User: The target is a DUF3969 family protein from Eubacteriales.

Target sequence: MFMNFLDNIISENEEKILLINIVGVLETLRKGNLSINEAEKFLFSPYFINKLKRGDCNYEIIDILERGCELEDIASLLPQNLEKNIMELKEQALKVIKKYPKFENKFWV

Starting nanobody, numbered sequentially along the chain: QVQLQESGGGLVQPGGSLTLSCAASGYTFSLHAMGWFRQAPGKENEGVAAIRLRYHRKTYADSVKGRFTISRDNAKDTVYLRMNSLKPEDTAIYYCASIKKHPDDHTRTIYWGQGTQVTVSS

Computed backbone of the complex, before any changes:
């Protein structure tokens, strides 16, 4: 369900769900329970970002995803900075979430 | 293939400045990032600074933040490391590195230069 709704113009509720998933992926990366390669296959890919752009996704989310695509560059060139960059990106995503309204409907049923 | 050539190393007194350059040649249009490493005698390789080429985002090791600046020449495939307030601890061979990343997968190739010596001594 989650991936299928991204074939269309993305709604405000879907953007909030995407941001929550971004935060979850970033924390899972930080804990070492997900590799950057896996995260790139899931969220941090140019293909996914381009689909979101065509769906008029919030540019703040696009910026976060594009920065996520650069995490492997940090891991390769300055690995000592990787955790800090993951935490900064997570904080950026959490700030954007605050701009979204409360969920009023049940999405899991 | 990408080839990297460093230049600008040398001998300098403590407190002095040097600027290193790294010229990339060959098939360079797909480069994602460039950066600098250093290796002091008897120590492991240390990342110093990196610049992500798409968005020009920069990151630095804590040991050099505020003293070193990485930059890119927009007209060339060249990056620079401007090193100010140099200390004896900055003495090392400085290596340029670059990353090529395939657009549709996670395959990466890392290219390395041959190194340039920086010696900080009175």

Expert: Every structure and binding outcome here is a computed prediction, with no experiment behind it.

User: What does mutating the binder's His32 to Tyr, in CDR1, do?

Expert: This candidate is predicted to bind worse. Neither it nor the starting design can be placed reliably on the target, so no contacts explain the difference. The starting design remains the running best.

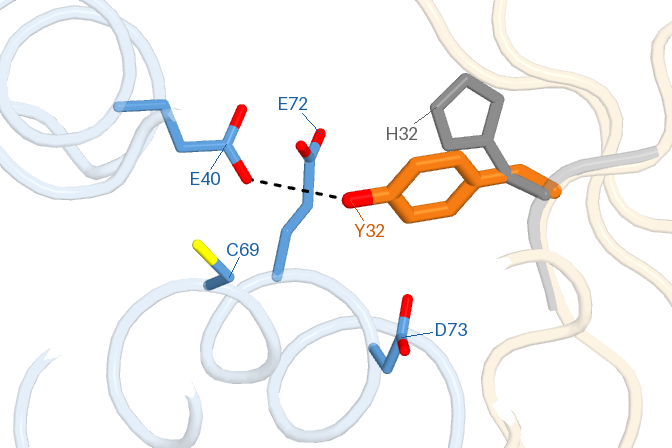
His32 to Tyr, overlaid near target Glu40, Cys69, Glu72 and Asp73, with the old side chain gray, the new one orange and target residues blue. Here and below, any dashes link polar atoms that lie close in one sampled model; some don't hold up in repeat predictions, and the text doesn't count them.

User: What about Arg52 to Phe, in CDR2?

Expert: It is predicted to bind far better and becomes the running best. The nanobody now has a well-defined pose, with Phe52 against Glu70, Asp73 and Ile74 on a target helix. Despite the acidic surroundings, this spot seems to suit a hydrophobic group that can cover Ile74 and the carbon portions of its neighbours.

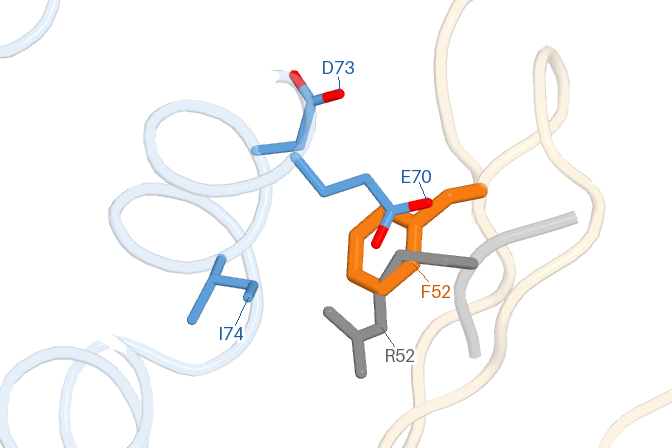
Arg52 to Phe, with target Glu70, Asp73 and Ile74.

User: And Met34 to His, in CDR1?

Expert: That mutation is predicted to be harmful, so Met34 stays. Either side chain only grazes target Leu77. Elsewhere, binder Tyr55 loses its packing against target Glu66, so the cost may be indirect.

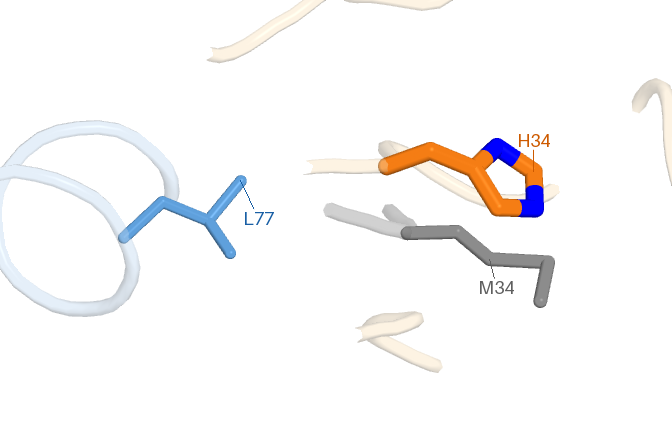
Met34 to His, beside target Leu77.

User: How do Phe52 to Tyr and, in CDR3, Ile99 to Asn and Arg108 to Phe fare together?

Expert: The candidate is predicted to bind far worse and is dropped. In the running best, Phe52 covers its helical patch, Ile99 rests on target Asp73 and Leu77, and Arg108 forms salt bridges with target Glu40 and Asp73. With all three changed, no dependable pose remains, and the blame cannot be divided.

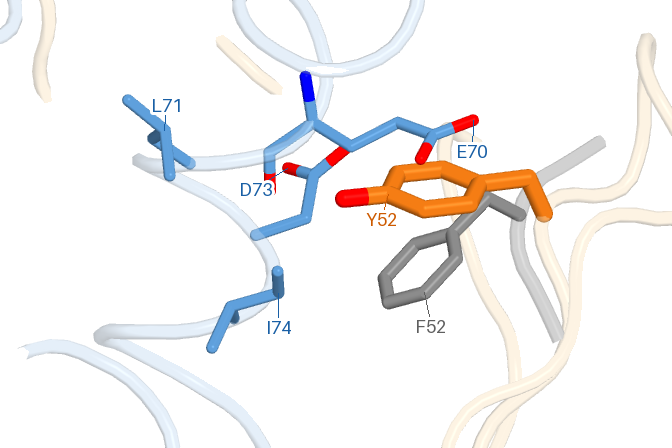
Phe52 to Tyr, overlaid on the earlier pose near target Glu70, Leu71, Asp73 and Ile74.

User: What does Ile99 to Tyr do alone?

Expert: It is predicted to be very harmful, and Ile99 stays. Packing against target Asp73 and Leu77 gives way to an uncertain placement of the whole binder. Tyrosine may be too large to fit this close to the helix.

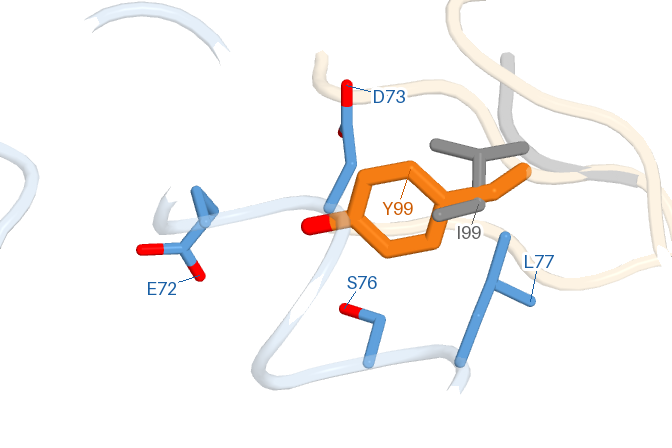
Ile99 to Tyr, overlaid on the earlier pose near target Glu72, Asp73, Ser76 and Leu77.

User: How about Met34 to Arg?

Expert: This is predicted to be harmless but no improvement, so the running best keeps methionine. Arginine likewise just brushes target Leu77, and its charge finds no partner on the target.

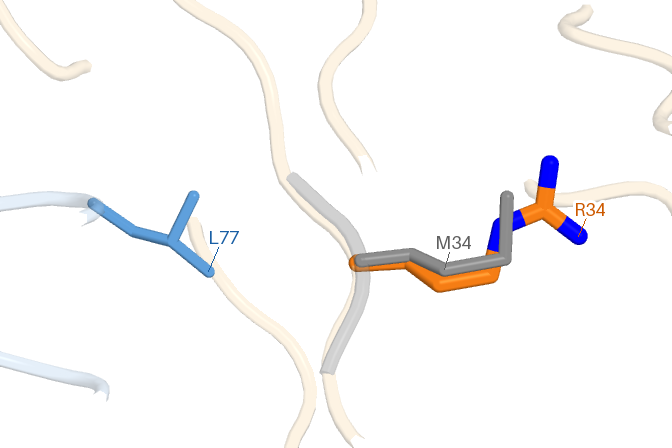
Met34 to Arg, beside target Leu77.

User: And Arg57 to Tyr, in CDR2?

Expert: The nanobody is predicted to bind far worse, so Arg57 is retained. The arginine makes salt bridges to target Asp63 and Glu70 and lies against Arg67 and Glu70. With tyrosine there is no reliable pose, probably because a neutral ring cannot replace those charge pairs.

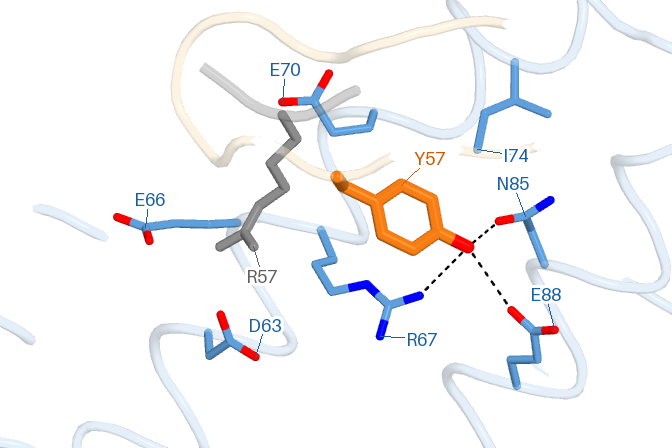
Arg57 to Tyr, with target residues including Asp63, Glu66, Arg67 and Glu70.

User: What happens with Phe52 to Leu?

Expert: Binding is predicted to be about the same, and Phe52 stays. Leucine covers the same target residues, Glu70, Asp73 and Ile74, while binder Tyr55 gains contact with Glu70. This suggests that hydrophobic packing matters more here than an aromatic ring.

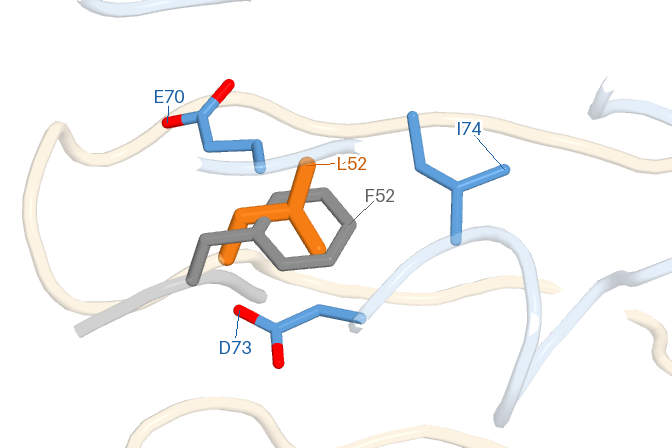
Phe52 to Leu, with target Glu70, Asp73 and Ile74.

User: What about combining Lys58 to Thr in CDR2 with Arg108 to Tyr and Ile110 to Leu in CDR3?

Expert: Together they are predicted to be helpful, and all three enter the running best. Position 108 trades salt bridges with target Glu40 and Asp73 for a hydrogen bond to Glu40, still leaning on Glu72. Position 58 has no lasting target contact either way, and position 110 shifts its light touch from target Ser76 to Leu77. Tyr108 changes the contacts most, but its contribution is not isolated.

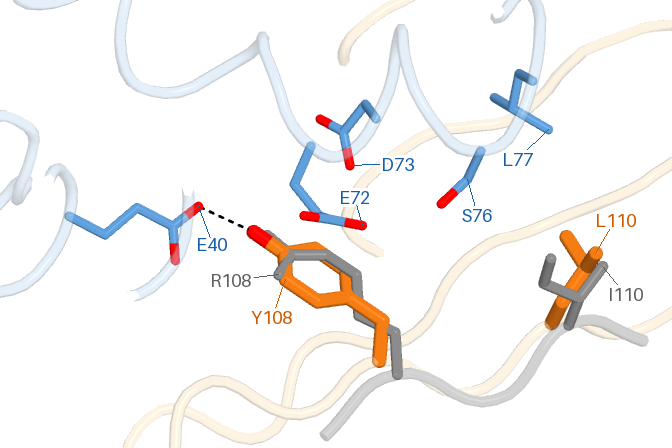
Arg108 to Tyr and Ile110 to Leu, with target Glu40, Glu72, Asp73, Ser76 and Leu77.

User: And Tyr55 to Phe in CDR2, with Arg57 to Ser and Tyr108 to Ile?

Expert: This candidate is predicted to bind far worse and is set aside. Ser57 offers a hydrogen bond to target Glu70 where arginine bridges Asp63, Glu66 and Glu70. Ile108 cannot hydrogen-bond to target Glu40, and Phe55 keeps target Glu66 but exchanges Cys69 for Glu70. Binder His32 and Arg54 also lose their holds on target Asp73 and Pro46, respectively. Any of these changes could contribute.

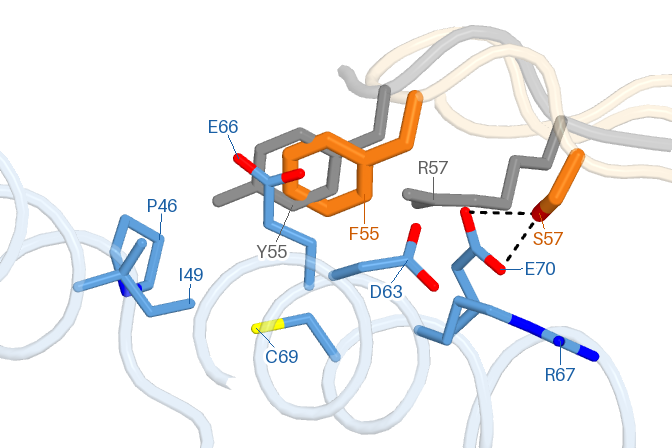
Tyr55 to Phe and Arg57 to Ser, with target residues including Pro46, Asp63, Glu66, Cys69 and Glu70.

User: How does Ile99 to His fare?

Expert: It is predicted to bind better, giving a new running best. Isoleucine packs against target Asp73, Ser76 and Leu77, whereas histidine lies against Glu72, Asp73 and Ser76 and hydrogen-bonds to the latter two. Its compact ring plausibly satisfies these polar groups in a space that may not accommodate tyrosine.

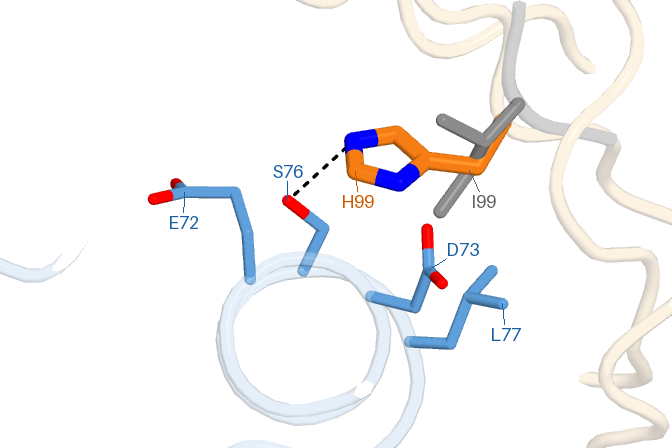
Ile99 to His, with target Glu72, Asp73, Ser76 and Leu77.

User: What does His32 to Tyr do in this background?

Expert: Here it is predicted to be very harmful, so His32 stays. Histidine sits against target Asp73 and hydrogen-bonds to it, while tyrosine finds no stable contact, perhaps because it is too long. Binder Tyr55 and Tyr108 also lose packing against target Cys69 and Glu40, respectively, and binder Arg57 loses its salt bridge to target Glu66.

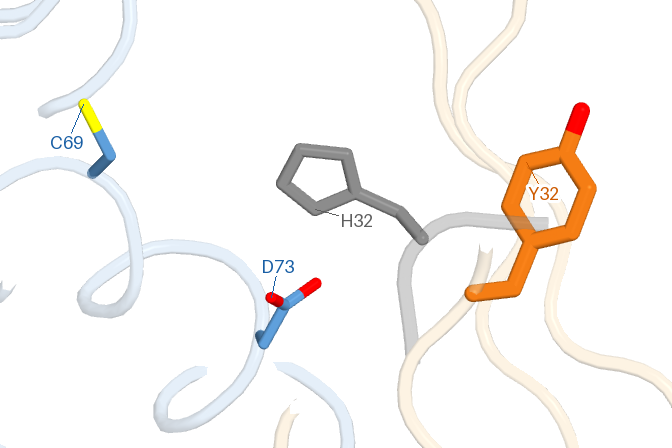
His32 to Tyr, with target Cys69 and Asp73.

User: And Tyr55 to Met?

Expert: With methionine, the design is predicted to bind far worse, and the running best stands. Tyrosine packs against target Glu66 and Cys69, but methionine only skims target Tyr59, Asp63 and Glu66. Binder His32 releases target Asp73, and binder Arg54 leaves target Pro46. The rigid ring may help seat both CDR1 and CDR2.

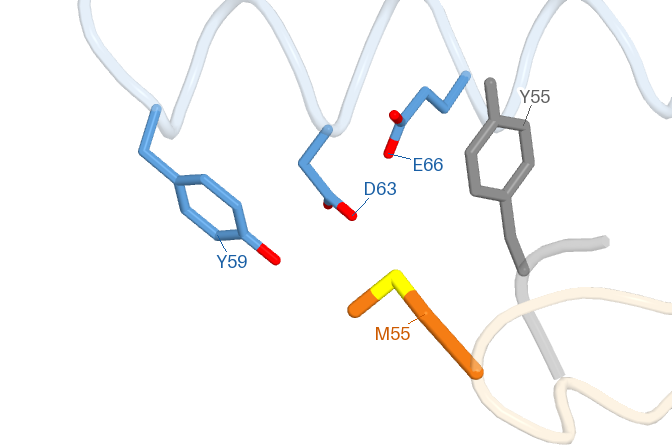
Tyr55 to Met, with the old binder overlaid on the new pose near target Tyr59, Asp63 and Glu66.

User: What about Gly35 to Ser in CDR1, Tyr55 to His, and Lys101 to Val in CDR3?

Expert: The set is predicted to be very harmful, and none of it is kept. His55 loses target Cys69 and hardly reaches Glu66, while Val101 gives up lysine's faint contact with target Glu40. Ser35 packs against target Leu77, which glycine only grazes, and hydrogen-bonds to its backbone. New hydrogen bonds also reach target Lys84 and Asn85, but binder His32 loses target Asp73 and binder Ala50 loses Leu77. The binder seems to shift, though no single mutation can be blamed.

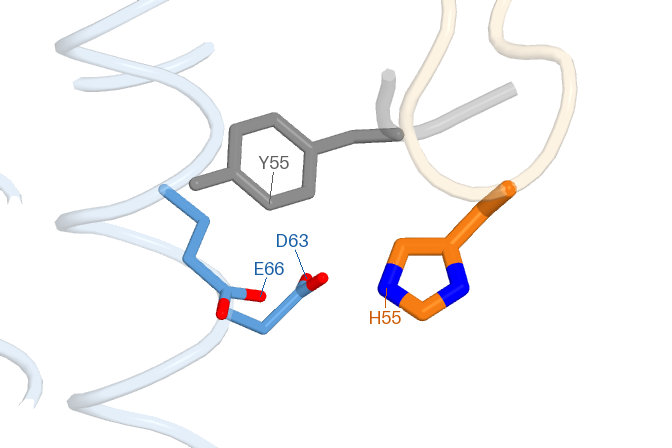
Tyr55 to His, with the old binder overlaid on the new pose near target Asp63 and Glu66.

User: How about Met34 to Trp, Tyr108 to Arg and Leu110 to Val?

Expert: That candidate is predicted to bind far worse and is discarded. Arg108 replaces tyrosine's hydrogen bond and packing at target Glu40 with salt bridges to Glu40, Glu72 and Asp73. Trp34 still only brushes target Leu77, Val110 loses leucine's light contact with target Ser76 and Leu77, and binder His99 comes off target Glu72. Added charge pairs evidently do not guarantee a better prediction, though the cause is not isolated.

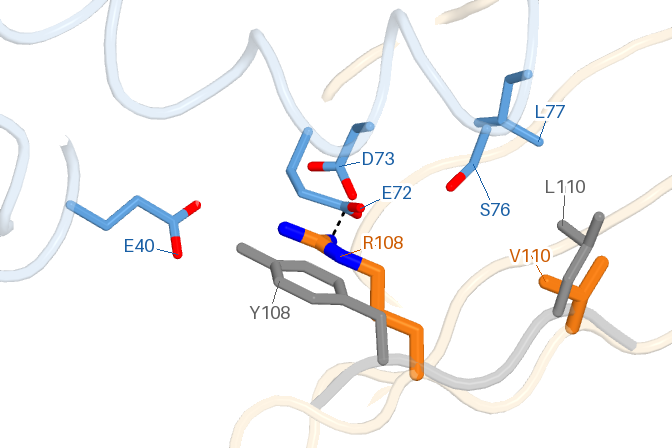
Tyr108 to Arg and Leu110 to Val, with target Glu40, Glu72, Asp73, Ser76 and Leu77.

User: And Phe52 to Trp, Tyr108 to Phe and Leu110 to Phe?

Expert: These are predicted to be very harmful together, leaving the running best unchanged. Trp52 keeps phenylalanine's contacts and adds a hydrogen bond to target Asp73, and Phe110 settles against target Leu77. However, Phe108 lacks the hydroxyl and loses target Glu40. Binder Arg54 and Tyr55 come off target Pro46 and Cys69, and binder Arg57 no longer pairs with target Glu66. Extra bulk may displace CDR2, but the three effects cannot be separated.

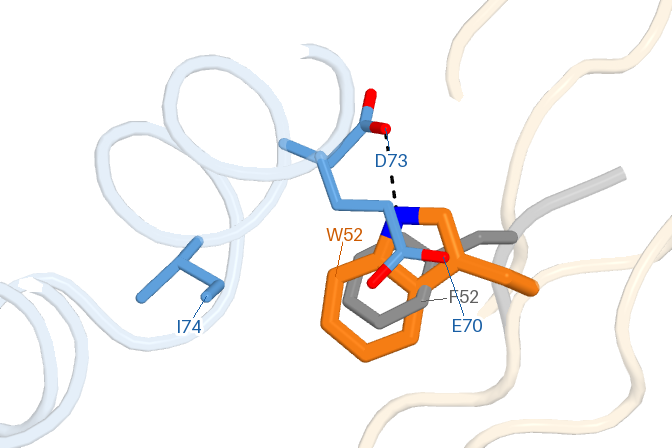
Phe52 to Trp, with target Glu70, Asp73 and Ile74.

User: Which design is best overall?

Expert: It carries Arg52 to Phe, Lys58 to Thr, Ile99 to His, Arg108 to Tyr and Ile110 to Leu. It is predicted to bind far better than the start, with a confidently modelled interface.

Its sequence is: QVQLQESGGGLVQPGGSLTLSCAASGYTFSLHAMGWFRQAPGKENEGVAAIFLRYHRTTYADSVKGRFTISRDNAKDTVYLRMNSLKPEDTAIYYCASHKKHPDDHTYTLYWGQGTQVTVSS

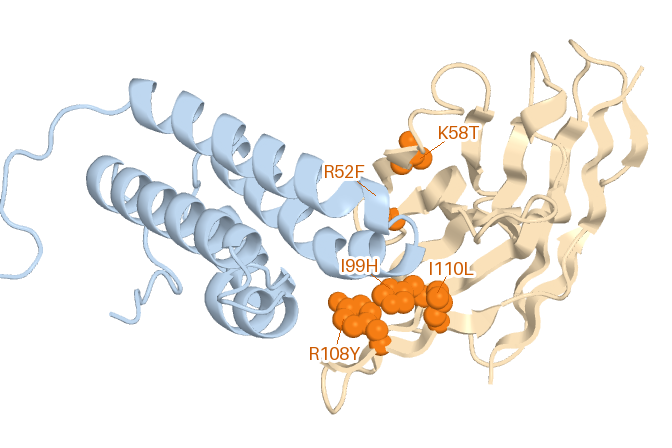
The final complex, with the target pale blue, the binder pale orange and the mutated side chains as orange spheres.

User: What does this target want from a binder?

Expert: The predictions favor a mix of packing and well-placed polar groups along an acidic helical face. In CDR2, that means Phe or Leu at 52 over target Ile74, Tyr55 against target Glu66 and Cys69, and Arg57 pairing with target Asp63, Glu66 and Glu70. They also favor histidines at binder positions 32 and 99, both hydrogen-bonding to target Asp73. Tyr108, reaching target Glu40, looks useful too, though that evidence comes only from combined mutations. Binder Phe37, Ala50 and Thr59 extend the modelled interface over target Leu77 and Leu78, but are untested.

The predictions disfavor Tyr at binder positions 32, 57 or 99, His at 34 and Met at 55. They also argue against placing positive charge wherever the target is acidic: arginine is favored at 57, but a hydrophobic side chain does far better at 52.